Interviewer: How does a small protein cover exposed aromatic rings and leucines while satisfying the charged groups among them? That is the problem posed by this site on a TetR family transcriptional regulator from Deinococcus.

The target sequence is: MGLKELLDESGVPKGSFYHYFASKEAFGVTLLETYFQEYETRLQALFVQPTGALDRLMRFWQAWLDHVDASGIAHRCLVVKLAAEIADLSDPMREVVHAGTTRLIERVAAVIAEGQQDGTVNAAMPPLPLSRTLYGQWIGAAVLAKVDRNPAALQDALTITRHMLTPQGGTP

The starting minibinder, 64 residues long, is: FKIIQEHLSRESLKKILARLNQGISDYEEEKREHPNATGPEAEEKLDLYFFRKENARIIRQILQ

Backbone model:
Amino acid sequence: MGLKELLDESGVPKGSFYHYFASKEAFGVTLLETYFQEYETRLQALFVQPTGALDRLMRFWQAWLDHVDASGIAHRCLVVKLAAEIADLSDPMREVVHAGTTRLIERVAAVIAEGQQDGTVNAAMPPLPLSRTLYGQWIGAAVLAKVDRNPAALQDALTITRHMLTPQGGTP
Amino acid sequence: FKIIQEHLSRESLKKILARLNQGISDYEEEKREHPNATGPEAEEKLDLYFFRKENARIIRQILQ
């Protein structure tokens, strides 16, 4: 008697034990979905911390620069490594990457909007276009840092990001 | 697929390995019940069986 038959007799939900990969592409989709789910969990943990919106945003971007063994976002970003290759190889896998990056951009935009509402983040640009532009900038900076074996592109991205997010006027 | 697997947590890899092993076990049981099956569908199932085995091997290596 196989596990599948036993679970059917017991009334256990089938999807959690019997769903195995019906195709090579389905396997790839599952791997990417799992990656983005795990990434979103780490991102949520960062963004619910009880600190100001600008601090949380800059911690997110600083993680792209950090080299330590902690879960550094830039060191583990599949988008930097594989997005263009995936987009050319499989439309279903491309769609998973698109959905995952869209959700990331939206979560960052929500924190930007929170800071704009309380006056701690620059309000000159709408949150979603600003988030999307910053994300694209950081992807490009991460690619250059890998190619150059030099963090200068990421350091520059951090400087520009802080400038764009800081409210205009009064500074100490 | 190995690059993507290297970016996943150990917990997720163990779950994925269990799903691969289920598919492997189901094929082996079906083969024992119908050992002489032939044709395009049988060939696809065999190809997918070997695909699952190879990826299970890769995940076990990562988890070592």

Designer: Burying greasy surface generally helps, but burying a charge without a partner is costly. Every structure and binding outcome here is a computational judgment, not a measurement. Each mutant carries swaps in the binder and is compared with the incumbent, the best design so far.

Interviewer: Binder Leu20 rests on target Phe21 and Phe27, and binder Asn55 also meets that Phe27. Should L20A with N55Y count as a gain of binding?

Designer: No, it is predicted to lose binding heavily, so the starting design stays. The mutant cannot be placed reliably. Alanine may uncover the rings, or tyrosine may crowd them.

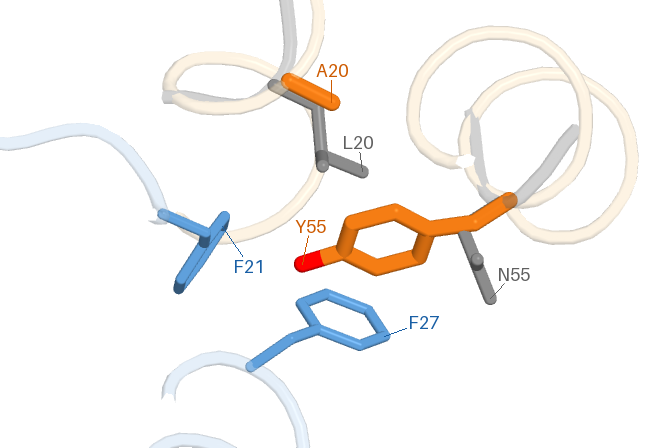
N55Y and L20A are laid onto the earlier pose, with old side chains gray, new ones orange, and target Phe21 and Phe27 blue. In every panel, a dashed line is a polar contact in that particular model; only those that persist from model to model count as bonds in the text.

Interviewer: Binder Ser9 hydrogen-bonds to target Glu38 through backbone and side chain, while binder Gln22 grazes target Phe17 and Tyr20. Is S9Q with Q22Y a better binder than the incumbent?

Designer: No, it is a far poorer one in the prediction, with no dependable placement. Glutamine may be too long to reproduce serine's close hold on the carboxylate.

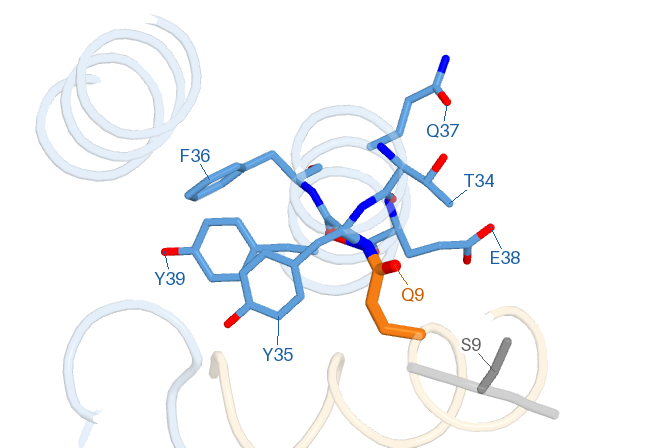
S9Q is shown with the target stretch from Thr34 to Tyr39.

Interviewer: Binder Gln5 lies against target Phe27 and Leu31, and binder Asp47 forms a salt bridge with target Lys24. Do Q5W and D47E make the binder stickier?

Designer: No, it is expected to be much less sticky. Its position is uncertain, but tryptophan could be too bulky, and glutamate's extra carbon could misplace the charge.

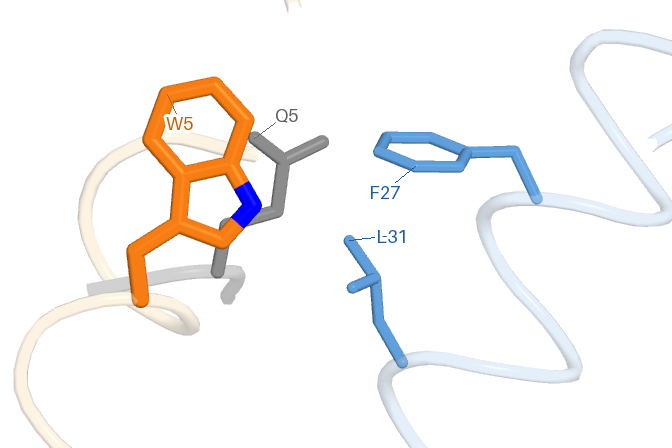
Q5W appears with target Phe27 and Leu31.

Interviewer: Binder Leu8 sits on target Thr34 and Tyr35, next to the serine holding target Glu38. Do L8Y and S9N improve recognition?

Designer: No, predicted recognition worsens sharply, and no trustworthy arrangement emerges. Both swaps enlarge residues in a loop that may have little spare room.

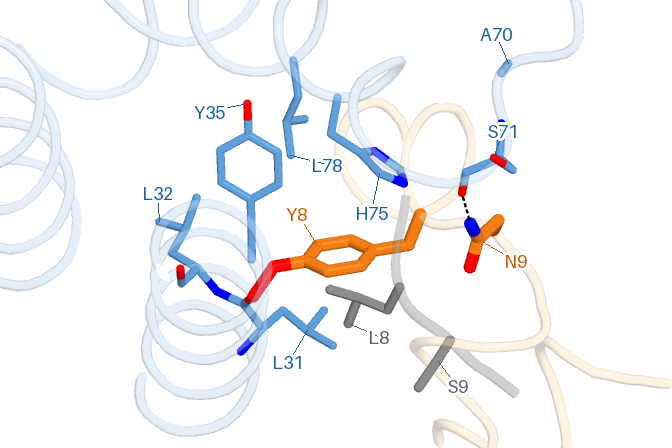
L8Y and S9N are shown with target residues including Leu31, Tyr35 and His75.

Interviewer: Binder Ile4 nestles among target Leu31, Leu32, Leu78 and Leu82, and binder Phe51 covers target Lys24 and Phe27. Is I4S with F51L a gain-of-binding mutant?

Designer: No, the computed loss is large, and the docking is unresolved. Serine is small and polar for a leucine cluster, and leucine lacks phenylalanine's flat face, so either could weaken packing.

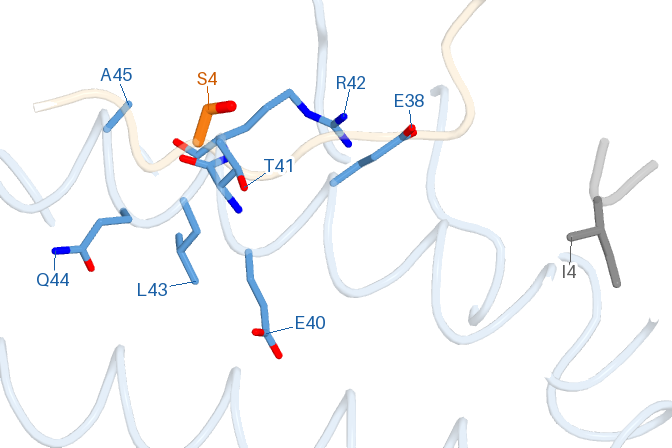
I4S is overlaid on the earlier pose, with target residues including Glu38, Thr41 and Arg42.

Interviewer: Binder Arg19 leans on target Phe21, and binder Leu48 on target Ala22 and Ser23. Does R19F with L48A make a better binder?

Designer: No, a poorer one is predicted. Neither new residue keeps steady contact, and hydrogen bonds disappear from binder His7 to target Lys81 and from binder Arg52 to the target Phe21 backbone. Losing local support may loosen the wider interface.

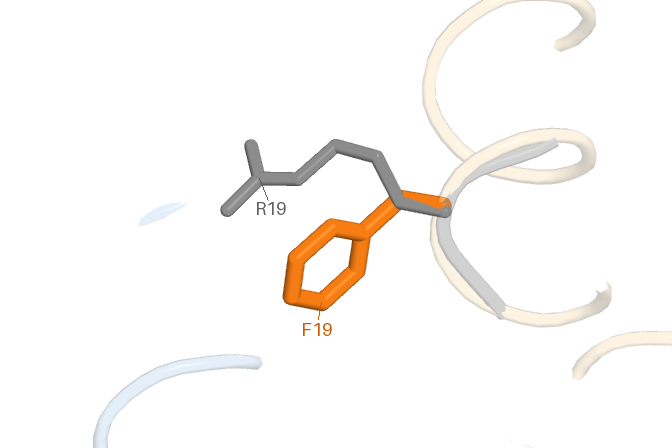
R19F is shown with the old binder laid onto the new pose and no target residue near enough to draw.

Interviewer: Binder Ser12 also hydrogen-bonds to target Glu38. Does S12E, with R19M replacing the arginine against target Phe21, make the binder stickier?

Designer: No, it is modelled as far less sticky, without a settled position. I suspect repulsion, since a hydrogen-bond donor beside the target's carboxylate becomes another carboxylate.

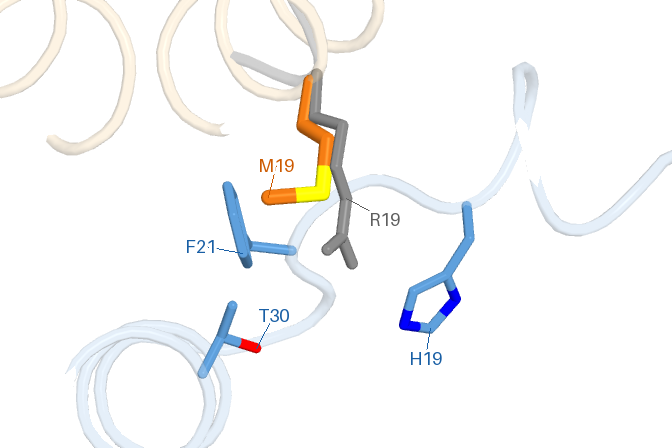
R19M is overlaid on the earlier pose, with target His19, Phe21 and Thr30.

Interviewer: R19T changes that same contact with target Phe21, and F51Q replaces the ring over target Lys24 and Phe27. Does recognition improve?

Designer: No, computed recognition is much worse. There is no reliable geometry to inspect, but both swaps offer less nonpolar surface to the target's rings, which may be the cost.

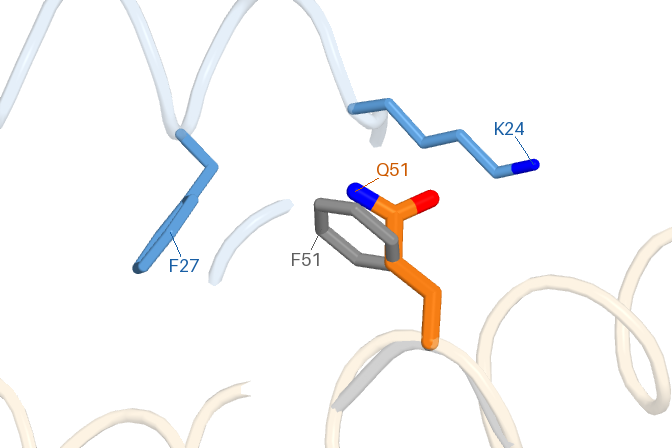
F51Q is laid onto the earlier pose beside target Lys24 and Phe27.

Interviewer: Binder Ile16 touches target Phe21 and Phe27, while binder Ile4 occupies the leucine cluster. Should I4Y with I16L be considered a gain?

Designer: No, predicted binding falls steeply, leaving the placement in doubt. Shape may matter: tyrosine could overfill the cluster, and leucine branches differently from isoleucine.

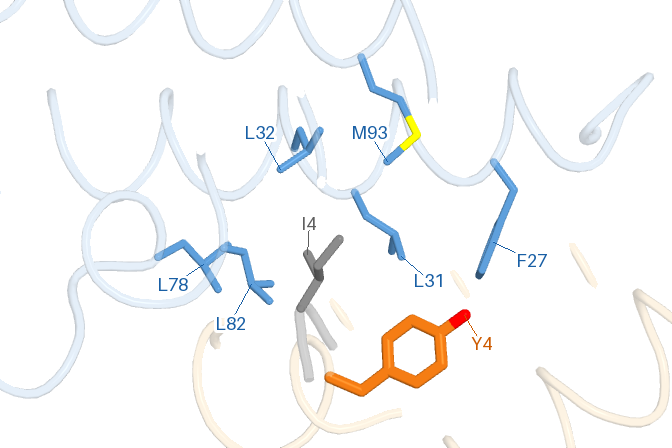
I4Y is overlaid on the earlier pose among target residues including Leu31, Leu32, Leu78 and Leu82.

Interviewer: Binder Phe1 contacts target Lys24, Phe27, Gly28, Leu31 and Met93. Is F1Y, with I4T in the leucine cluster, better than the incumbent?

Designer: No, it is expected to bind far more poorly, and its fit is undetermined. Each swap brings a hydroxyl toward largely greasy surface, where it may lose water without finding a partner.

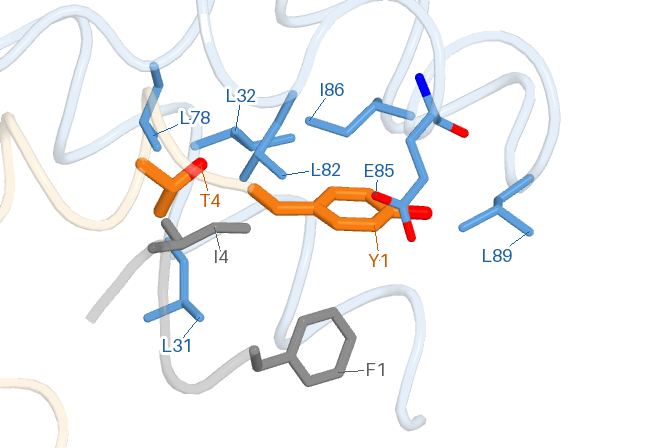
F1Y and I4T are laid onto the earlier pose, with target residues including Leu31, Leu78 and Leu82.

Interviewer: F1L replaces that same ring, and L8I changes the leucine on target Thr34 and Tyr35. Is this mutant stickier?

Designer: No, much less sticky by prediction, with no convincing docking. Both positions remain hydrophobic, which suggests that reach or branching matters in at least one.

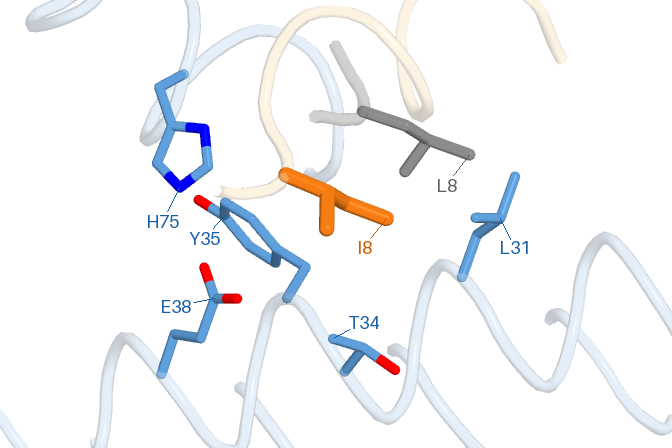
L8I appears with target Leu31, Thr34, Tyr35, Glu38 and His75.

Interviewer: S9D and S12V replace both binder serines that bond to target Glu38. Do they confer improved recognition?

Designer: No, modelled recognition deteriorates greatly, and the complex is uncertain. Aspartate probably repels the glutamate, while valine's side chain cannot hydrogen-bond to it.

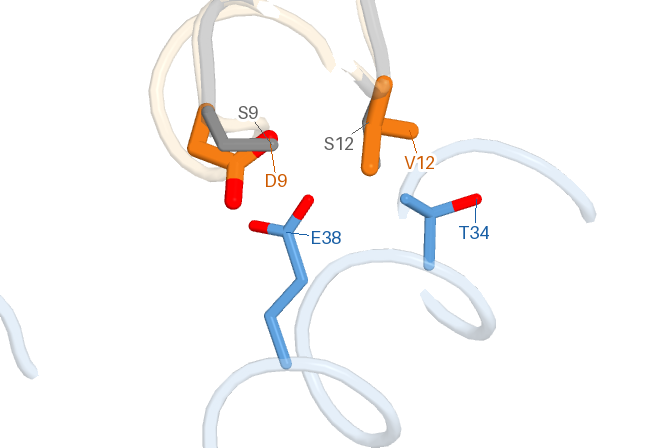
S9D and S12V are overlaid on the earlier pose beside target Thr34 and Glu38.

Interviewer: Binder Asp47 pairs with target Lys24, and its neighbour Leu48 meets target Ala22 and Ser23. Does D47E with L48T gain binding?

Designer: No, it is predicted to lose binding. The binder shifts, its Glu47 lying against target Tyr20 without the salt bridge and its Thr48 only brushing target Ser23. Binder Glu44 picks up target His19, but binder Arg19 and Leu20 leave target Phe21, and the hydrogen bond to target Lys81 goes. Keeping a charge apparently does not guarantee keeping its partner.

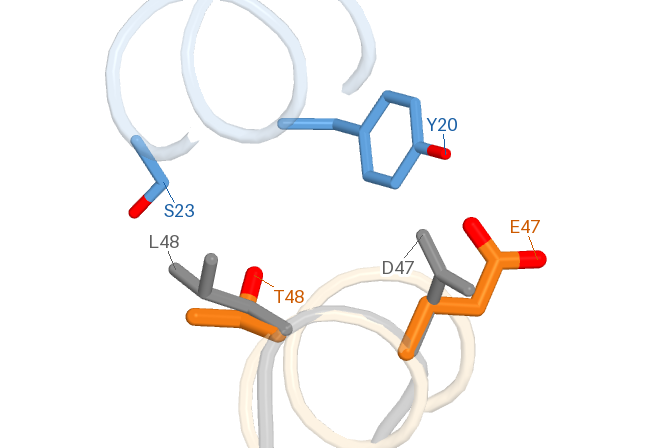
L48T and D47E appear with target Tyr20 and Ser23, the old binder laid onto the new pose.

Interviewer: Binder His7 touches target Tyr35, Arg76, Leu78 and Lys81, hydrogen-bonding to the lysine. Is H7M, with R19M at the contact with target Phe21, a better binder?

Designer: Yes, far better in the prediction, and both swaps pass into the new incumbent. Binder Met7 lies against target Tyr35, Arg76 and Leu78 without the hydrogen bond, and binder Ile3 now meets target Lys81. Binder Met19 spans target Tyr20 and Phe21. Flexible, nonpolar methionine probably moulds well to these surfaces. Neither swap is isolated, and R19M also accompanies S12E in a heavy predicted loss, so it does not ensure a gain.

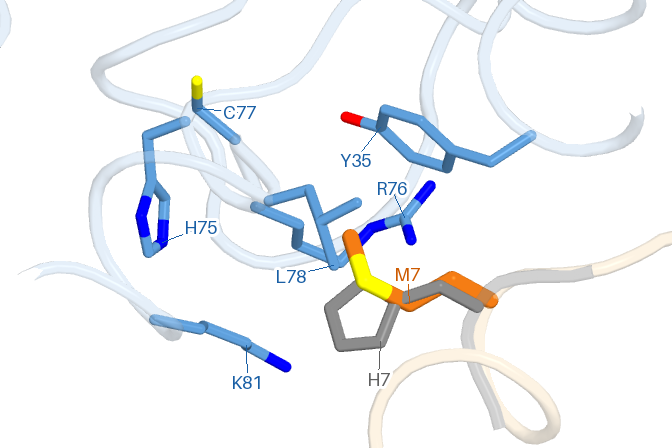
H7M is shown with target residues including Tyr35, Arg76, Leu78 and Lys81.

Interviewer: L8A trims the leucine on target Thr34 and Tyr35, and M19Q replaces the methionine across target Tyr20 and Phe21. Does that make the incumbent stickier?

Designer: No, it is computed to be far less sticky and has no clear placement. Alanine may leave a gap, and glutamine puts a polar amide where methionine covers rings.

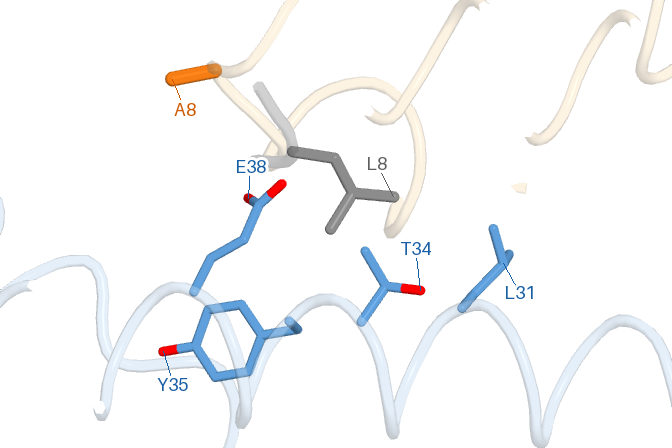
L8A is laid onto the earlier pose, with target Leu31, Thr34, Tyr35 and Glu38.

Interviewer: D47E lengthens the partner of target Lys24, and F51Y adds a hydroxyl to the ring over that lysine and target Phe27. Is recognition improved?

Designer: No, it is predicted to worsen severely, with no credible contacts to explain why. Both swaps are conservative, so this patch may demand exact geometry. Every mutant containing D47E fares worse, though always with a second swap.

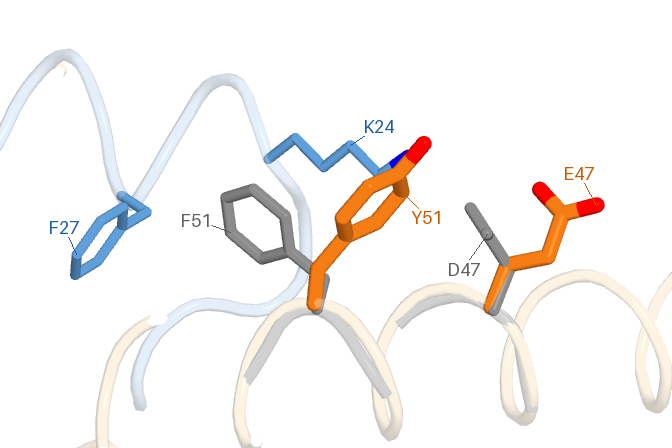
F51Y and D47E are overlaid on the earlier pose beside target Lys24 and Phe27.

Interviewer: In the incumbent, binder Phe1 touches target Phe27, Gly28, Leu31 and Met93, and binder Arg52 hydrogen-bonds to the target Phe21 backbone. Is F1M with R52F a gain-of-binding mutant?

Designer: Yes, it gains predicted binding and becomes the incumbent. Binder Met1 keeps those contacts except target Met93, while binder Phe52 settles against target Phe17 and Phe21. Binder Asp26 reaches target Ser16, and binder Tyr27 and Lys45 reach target Phe17. In exchange, binder Ile16, Asp26 and Leu48 lose target Phe21, Tyr18 and Ala22, respectively. Enclosing target Phe17 may outweigh the lost hydrogen bond, though either swap could drive the gain.

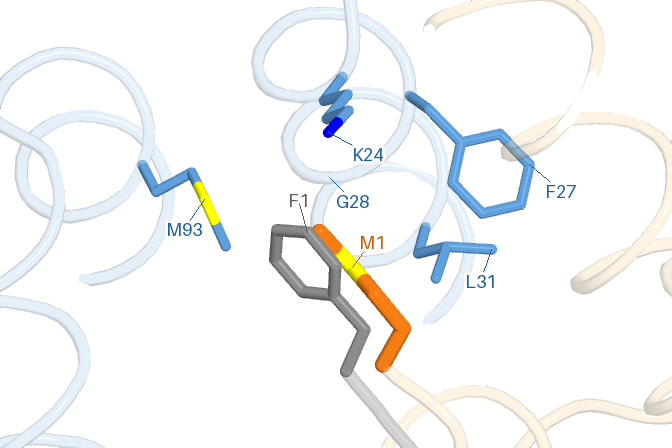
F1M appears with target Lys24, Phe27, Gly28, Leu31 and Met93.

Interviewer: Binder Leu20 rests on target Phe21 and Phe27, and binder Lys45 lies along target Phe17 and Tyr18. Does L20Y with K45L bind better than the incumbent?

Designer: No, it is expected to bind far worse, so the incumbent stands. The arrangement is doubtful, but tyrosine may crowd the rings, or leucine may lack lysine's reach.

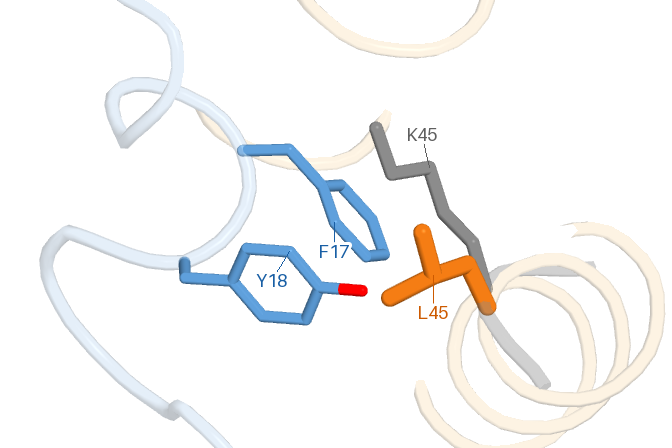
K45L is laid onto the earlier pose beside target Phe17 and Tyr18.

Interviewer: Which design is best overall?

Designer: The one carrying F1M, H7M, R19M and R52F. It is predicted to bind far better than the start, with a confidently modelled interface.

Its sequence is: MKIIQEMLSRESLKKILAMLNQGISDYEEEKREHPNATGPEAEEKLDLYFFFKENARIIRQILQ

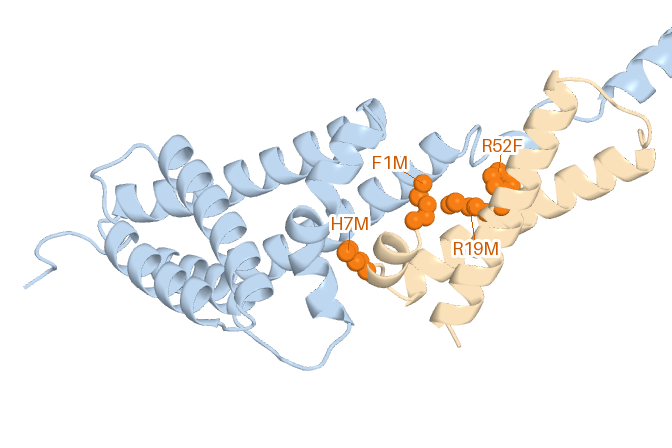
The final complex shows the target in pale blue and the binder in pale orange, with side chains changed from the start as orange spheres.

Interviewer: What does this target want from a binder?

Designer: The predictions favor well-fitted nonpolar side chains, although paired swaps make each position's preference an inference. At the binder's N-terminal end, that means Ile4 in the target's leucine cluster, flanked by Met1 and Ile3, with Met7 and Leu8 against target Tyr35. The target's Phe17, Tyr20, Phe21 and Phe27 are best covered by the binder's nonaromatic Ile16, Met19 and Leu20 and its aromatic Phe51 and Phe52.

They also favor keeping short polar partners: binder Ser9 and Ser12 for target Glu38, and binder Asp47 for target Lys24. The hydrogen bonds from binder positions 7 and 52 appear expendable. The predictions argue against acids near target Glu38, shrinking the hydrophobic contacts at binder positions 4, 8, 20, 48 and 51 or making them polar, and putting tyrosine where a smaller side chain already fits.